User: The target is limonene-1,2-epoxide hydrolase: MTAPDDITALARRFFDAIEQGDIATVRAIYAPDAVIWHNTDELDSTPAENAEVLQGFIDRIRERRYENRRVDVFPGGFVQQHLLTGLHRNGQRLRLVACIVCRVSNGRITRLDEYFDSAAVAPWRA
The starting antibody Fv, numbered sequentially along each chain, is: VH: EVQLVQSGAEVKKPGSSVKVSCKASGYTFLDYNISWVRQAPGQGLEWMGEIIPKYGFAYYAQKFQGRVTITADESTSTAYMELSSLRSEDTAVYYCARLEGVMTFVLAYWGQGTLVTVSS VL: NFMLTQPHSVSESPGKTVTISCTRSSGSSNLKRLQWYQQRPGSAPTTVIYRGIVRPSGVPDRFSGSIDSSSNSASLTISGLKTEDEADYYCQSVDFSKMVFVFGGGTKLTVL

Modelled complex:
């Protein structure tokens, strides 16, 4: 069981890494058998599959920011609510409100469930 | 029922442009993306690009970037694909196809196809 | 980009079973997001399998999909072959880093 302060630090490190485009750190934070899931397609992904999606996201979206982060720690994980903002390569500034629930074991994320409005996600993937 | 009805066959000269229409019915036009896929005679399927009608955003396969423009007209529930600087190798059947949902990446409903022949 | 490789053609007799493979050339594709389309001559494609294994409503249960992650491949299996199954079959996936739809080269199924 990872201590609560360590879980809070892990959450900060994880989302900071995505802001910085640091996929290597994101992959290091995932456990090898971690499962990444989104409400929009309800499919399980591996860390390697998720890294491909993140690479595309980072390539298309500059000035990525996780704003208004609210992190609530529970035994074995955390919930983060935030406003994701960014600048699409087509010049449009985008916003996406999201809620992410993570399970944590031995200082690594073992499961990530991300919830957002599926209609709002389309411009992010153009 | 979902239907995608495309404009008729066209014969074009090299160097010209073609604009194929795809009229959608039976669903809320703005809620689903439309992709364009072509098939040269005797060849396989080739994805060209797609439009997100709600936002008016289109994106394209690298091969077609700069020559293809995909647009949508909400008032007529119609998507368009325009291919410019036509060459003989652009002779193909052009399909529009609606995704089942943005996140599923399934081309669930297809138009009947539009044959574009490029010849001198 | 990755490629999806299919056999160019397969043939089999009515009542028998055929399997069509689709192999990804590189990367860690999510094969659970791979589709199979059937295209009869002169017609638009129709979906026969999506998400690797799911049959849409109206597709006969003799069509099935499978995934072999160890070989980075998916398969379409058609049992109890009928003459109406004679068609071209395409697999399709997405390169999520570039958001590009990728089709396999297609497989012509002949039912003799």
């Amino acid at each position: 069981m990872t201590a609560p302060d360590d879980i809070t630090a892990l959450a900060r490190r994880f989302f900071d890494a995505i802001e910085q485009g640091d996929i290597a750190t994101v992959r290091a934070i995932y456990a090898p058998d971690a499962v990444i899931w989104h409400n929009t397609d309800e499919l399980d992904s591996t860390p390697a599959e998720n890294a491909e999606v993140l690479q595309g996201f980072i390539d298309r979206i500059r000035e990525r920011r996780y704003e208004n982060r609210r992190v609530d720690v529970f035994p074995g994980g955390f919930v983060q609510q935030h406003l994701l903002t960014g600048l699409h390569r087509n010049g449009q500034r985008l916003r996406l409100v999201a809620c992410i629930v993570c399970r944590v074991s031995n200082g690594r994320i073992t499961r990530l469930d991300e919830y957002f409005d599926s209609a709002a996600v389309a411009p992010w993937r153009a | 029922e979902v239907q995608l009805v495309q404009s008729g066959a066209e014969v074009k000269k090299p160097g010209s442009s073609v604009k194929v229409s795809c009229k959608a019915s039976g669903y809320t036009f703005l809620d689903y993306n439309i992709s364009w896929v072509r098939q040269a005679p005797g060849q396989g399927l080739e994805w060209m690009g797609e439009i997100i009608p709600k936002y008016g955003f289109a994106y394209y396969a690298q091969k077609f970037q700069g020559r293809v423009t995909i647009t949508a007209d909400e008032s007529t529930s119609t998507a368009y694909m325009e291919l410019s600087s036509l060459r003989s190798e652009d002779t193909a059947v052009y399909y529009c196809a609606r995704l089942e949902g943005v996140m599923t990446f399934v081309l669930a409903y297809w138009g009947q196809g539009t044959l574009v022949t490029v010849s001198s | 980009n990755f490629m999806l490789t299919q056999p160019h053609s397969v043939s089999e007799s009515p009542g028998k079973t055929v399997t069509i493979s689709c192999t990804r050339s590189s990367g860690s594709s999510n094969l659970k997001r791979l589709q199979w389309y059937q295209q009869r001559p002169g017609s638009a494609p129709t979906t026969v399998i999506y998400r690797g294994i799911v049959r849409p409503s109206g597709v006969p249960d003799r069509f099935s999909g499978s995934i072999d992650s160890s070989s980075n491949s998916a398969s379409l299996t058609i049992s109890g072959l009928k003459t109406e199954d004679e068609a071209d079959y395409y697999c399709q996936s997405v390169d999520f880093s570039k958001m590009v739809f990728v089709f396999g080269g297609g497989t012509k199924l002949t039912v003799l």

Reply: All structures and binding effects here come from computation rather than measurement.

User: The first candidate combines VL S29V and R51K. VL S29 grazes target E49, while VL R51 hydrogen-bonds to the target's D41 backbone and rests on L43. Is it predicted to bind less or more avidly than the starting template?

Reply: Far less avidly. No reliable pose emerges, so the new contacts are unknown. Lysine may fail to reproduce arginine's hydrogen bond, though the valine could also be responsible.

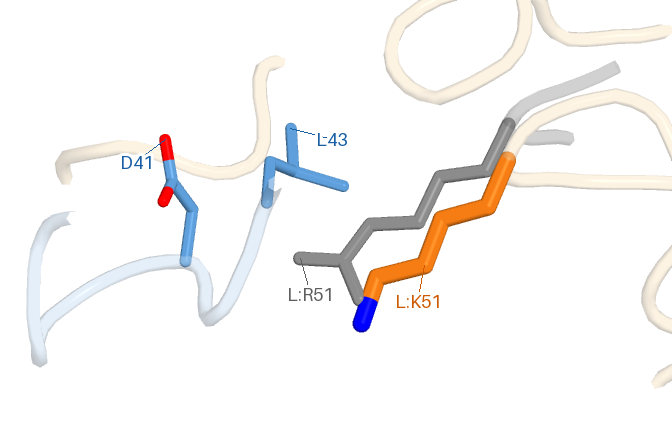
VL R51K near target D41 and L43, with the old side chain gray, the new one orange and target residues blue. In every panel, a dashed line is a polar contact in that particular model; only those that persist from model to model count as bonds in the text.

User: VH I52 touches target A122, and VL R33 forms a salt bridge with target D41 and contacts L43. Judge VH I52V with VL R33K: does predicted binding drop?

Reply: Yes, it drops sharply, leaving no dependable pose. Both substitutions preserve chemical character but shorten the side chain, which suggests that reach or shape matters at one site or both.

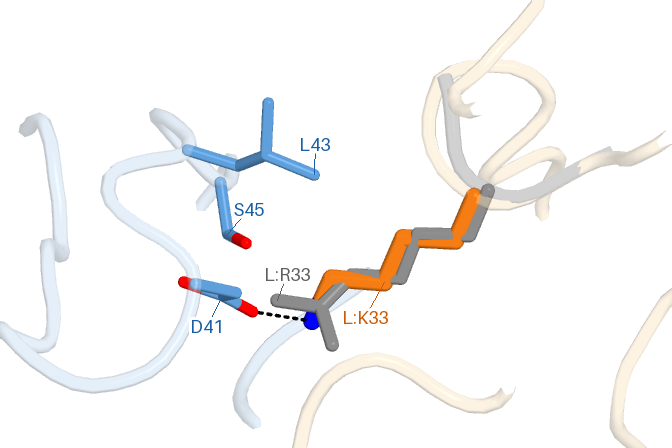
VL R33K near target D41, L43 and S45.

User: VL F96 lies against target V53, and VL M99 against target R125. Compare the VL F96Y and M99L candidate with the template: which is expected to bind more tightly?

Reply: The template, by a wide margin. The candidate cannot be placed confidently. The added hydroxyl or the branched leucine might fit poorly, but their effects cannot be separated.

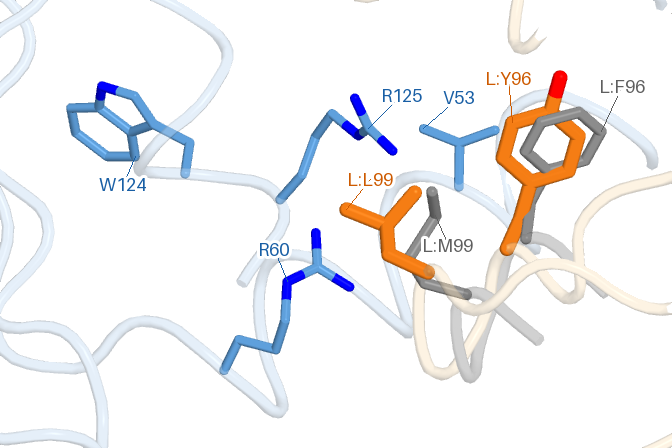
VL F96Y and M99L near target V53, R60, W124 and R125.

User: Consider VH F57Q with VL R33T and R51K. VH F57 contacts target Q92, P123 and A126, and both arginines engage target D41 and L43. Is it correct that this candidate is predicted to outperform the template?

Reply: Incorrect; it underperforms badly, and its pose is uncertain. Weakening both links to target D41 is a plausible cause, although the VH substitution may contribute.

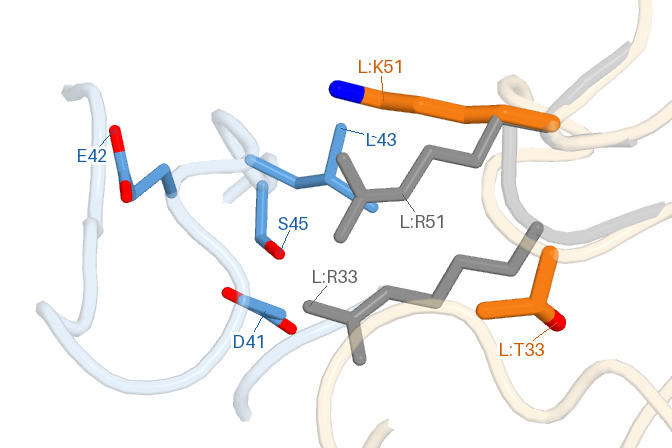
VL R51K and R33T, overlaid on the template's pose, near target D41, E42, L43 and S45.

User: VH Y59 touches target A126, VH M103 nestles against target T40, V121 and R125, and VH F105 skims that same arginine. Indicate whether combining VH Y59I, M103L and F105W raises, lowers or preserves modelled binding.

Reply: It lowers it. Three hydrophobic side chains change shape at once, and without a trustworthy pose the contacts offer no explanation.

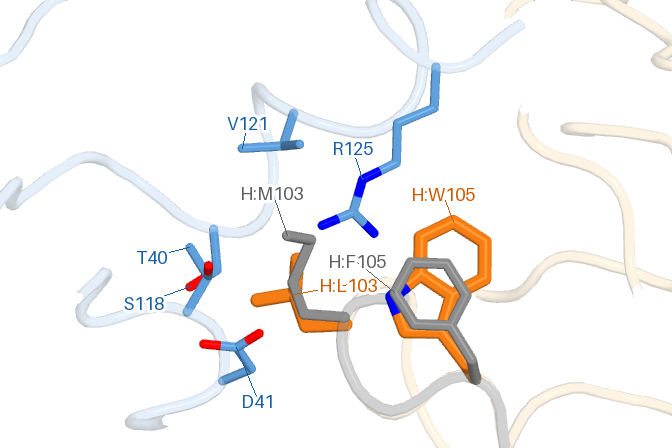
VH M103L and F105W near target T40, V121 and R125.

User: VL N30 contacts target E49, while VL K32 and R51 hydrogen-bond to the target backbone at D44 and D41, respectively. With VL N30E, K32E and R51L, is binding expected to be less or more avid?

Reply: Far less avid, with no credible pose, so the starting design remains the template. Removing two positive charges and adding two negative ones probably sets up repulsion with this acidic stretch of the target.

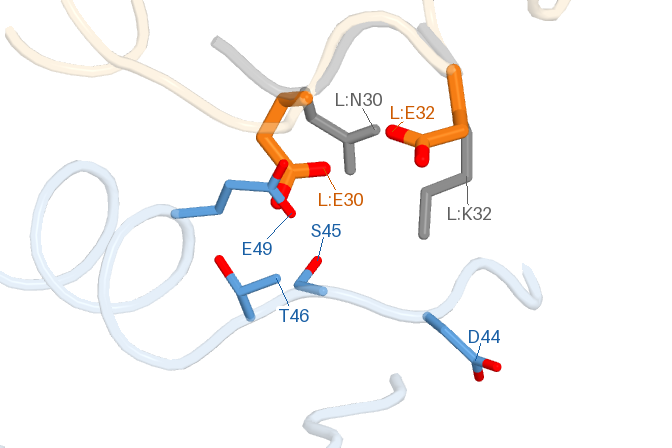
VL N30E and K32E, overlaid on the template's pose, near target D44, S45, T46 and E49.

User: VL S97 only brushes target E52, G56 and R60. Judge VL S97I: does computed binding drop?

Reply: No, it climbs, and this candidate becomes the template. The isoleucine settles against target E52 and Q55, and elsewhere VH V102 gains a backbone hydrogen bond to target R125. The larger nonpolar side chain likely covers helix surface that serine hardly reaches.

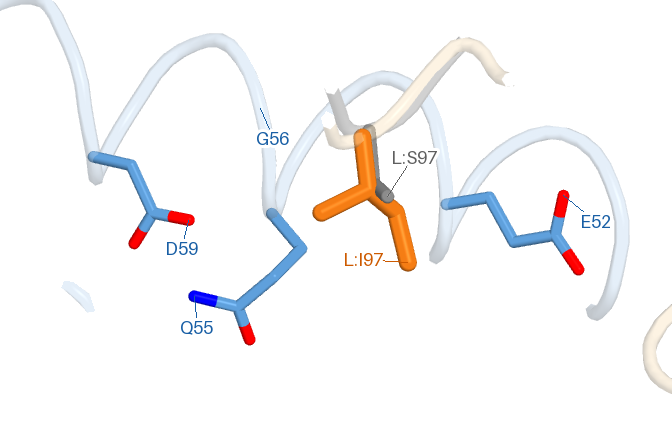
VL S97I near target E52, Q55, G56 and D59.

User: Next are VH N33I and VL S28V. VH N33 grazes target R125. VL S28 touches target A48 and E49 and hydrogen-bonds to E52 through both backbone and side chain. Which is predicted to bind more tightly, candidate or template?

Reply: The candidate, by far, and both substitutions carry forward. VH I33 presses against target R125. VL V28 gives up the side-chain hydrogen bond, keeps the other contacts and adds packing against target E52. Covering the carbon portions of charged side chains seems to pay, though neither substitution can take the credit alone.

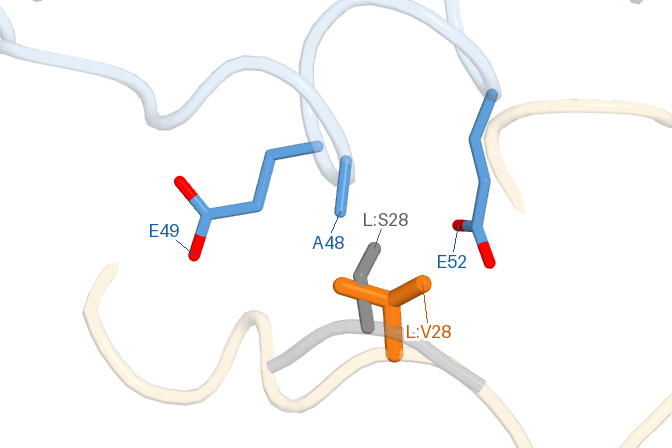
VL S28V near target A48, E49 and E52.

User: VH F57 now rests on target Q92 and P123, while VH E100 and T104 make no consistent target contact. Is it correct that VH F57N, E100L and T104I together outperform the template in modelled binding?

Reply: Correct; this candidate outperforms it and takes its place. VH N57 hydrogen-bonds to target Q92, VH I104 meets target D41, and VH Y55 gains contact with target A122. VH L100 still has no steady partner, though shedding a negative charge might help near an acidic surface. The individual contributions are unresolved.

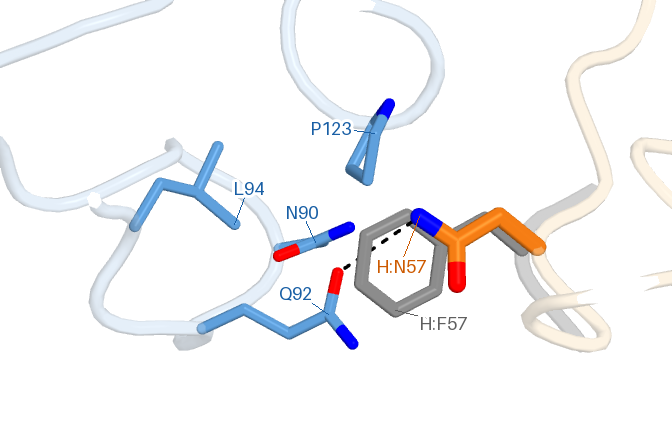
VH F57N near target N90, Q92, L94 and P123.

User: VH V102 sits against target A122, and its backbone hydrogen-bonds to target R125. Does VH V102Q raise, lower or preserve predicted binding?

Reply: It lowers it greatly. Glutamine keeps the backbone bond but contacts target S118 and A119 instead of A122. VH I33, VH Y55 and VL M99 also lose their packing on target R125, A122 and A126, respectively. A longer polar side chain apparently fits this spot poorly and unsettles its neighbours.

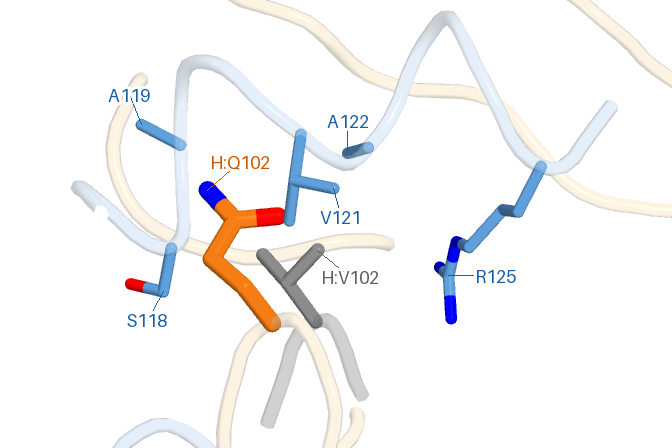
VH V102Q near target S118, A119, A122 and R125.

User: Take VH M103D with VL N30G and F96Y. The methionine contacts target T40, V121 and R125, the asparagine target E49, and the phenylalanine target V53. Is this candidate expected to bind less or more avidly than the template?

Reply: Far less avidly. VH D103 hydrogen-bonds to target T40 and forms a salt bridge with R125, but leaves V121. Target R125 loses its salt bridge with VH E50 and its contact with VH I33. VL G30 lets go of target E49, while VL Y96 stays on target V53. Aspartate may disrupt a better arrangement around the arginine, although the VL substitutions could share the blame.

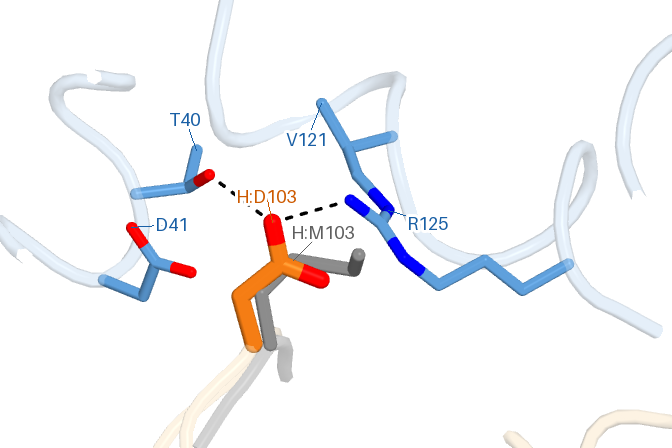
VH M103D near target T40, D41, V121 and R125.

User: VL R33 pairs with target D41, leans on L43 and hydrogen-bonds to S45. Judge VL R33W: does modelled binding drop?

Reply: Yes, it drops. Tryptophan lies against target D41 and L43 but makes neither the salt bridge nor the hydrogen bond. This lone substitution suggests that bulk cannot replace arginine's polar interactions here.

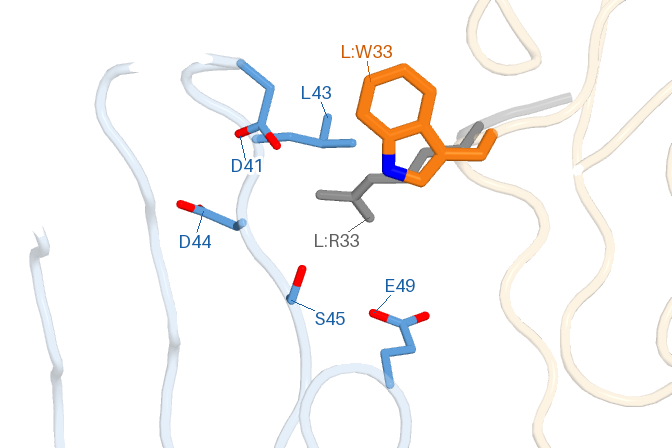
VL R33W near target D41, L43 and S45.

User: VH N57 hydrogen-bonds to target Q92, while VL N30 and F96 touch target E49 and V53, respectively. Compare VH N57S plus VL N30G and F96Y with the template: which has the tighter predicted binding?

Reply: The template does. VH S57 hardly reaches target Q92, VL G30 loses target E49, and VL Y96 retains target V53. VL S29 picks up target E49 and E52, but VH Y55 slips off target A122 and VL M99 off target A126. The new contacts probably fail to repay those lost.

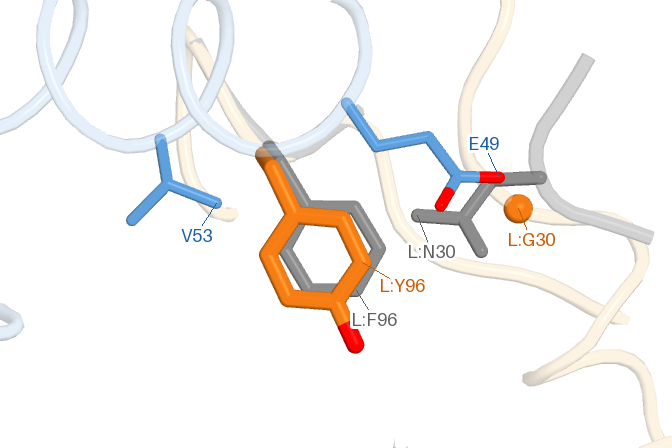
VL F96Y and N30G near target E49 and V53.

User: VL V28 covers target A48, E49 and E52, VL N30 touches target E49, and VL M99 meets target A126. Is it correct that VL V28A, N30G and M99L together are predicted to outperform the template?

Reply: Incorrect; they underperform. VL A28 has no lasting contact, VL G30 only skims target E49, and VL L99 shifts to target R60 and R125. VL S29 again engages target E49 and E52, but trimming its neighbours likely leaves that helix less well covered.

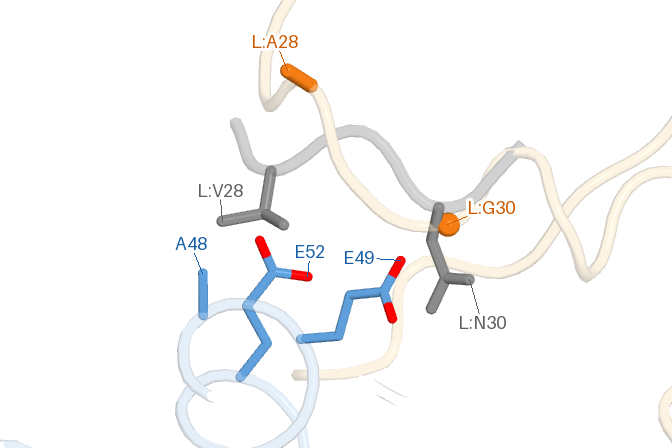
VL V28A and N30G near target A48, E49 and E52.

User: Which design ranks best overall, and what does this target want from a binder?

Reply: The best carries VH N33I, F57N, E100L and T104I with VL S28V and S97I. It has a confidently modelled interface and is predicted to bind far better than the start: VH: EVQLVQSGAEVKKPGSSVKVSCKASGYTFLDYIISWVRQAPGQGLEWMGEIIPKYGNAYYAQKFQGRVTITADESTSTAYMELSSLRSEDTAVYYCARLLGVMIFVLAYWGQGTLVTVSS VL: NFMLTQPHSVSESPGKTVTISCTRSSGVSNLKRLQWYQQRPGSAPTTVIYRGIVRPSGVPDRFSGSIDSSSNSASLTISGLKTEDEADYYCQSVDFIKMVFVFGGGTKLTVL

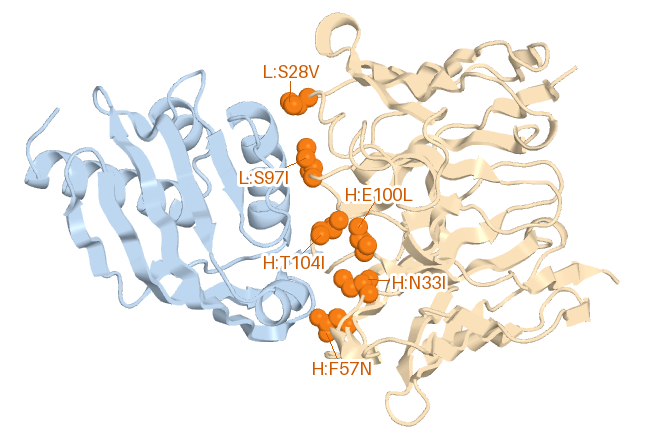
The final complex, with the target pale blue, the binder pale orange and side chains that differ from the start as orange spheres.

Around target A119 to A126, the predictions favor hydrophobic packing from VH I33, I52, Y55, Y59, V102, M103 and F105, with VH E50 pairing with target R125. Nearby, they are compatible with a hydrogen-bonding asparagine at VH 57 facing target Q92.

Along target D41 to E49, they favor positively charged hydrogen-bond donors at VL R33, K32 and R51. On the helix spanning target A48 to Q55, they favor nonpolar VL V28, F96 and I97.

The clearest evidence, from single substitutions, supports isoleucine at VL 97 and argues against glutamine at VH 102 or tryptophan at VL 33. Combined substitutions also caution against acidic residues at VL 30 and 32, glycine at VL 30, tyrosine at VL 96, and replacing VL R51 or VH M103.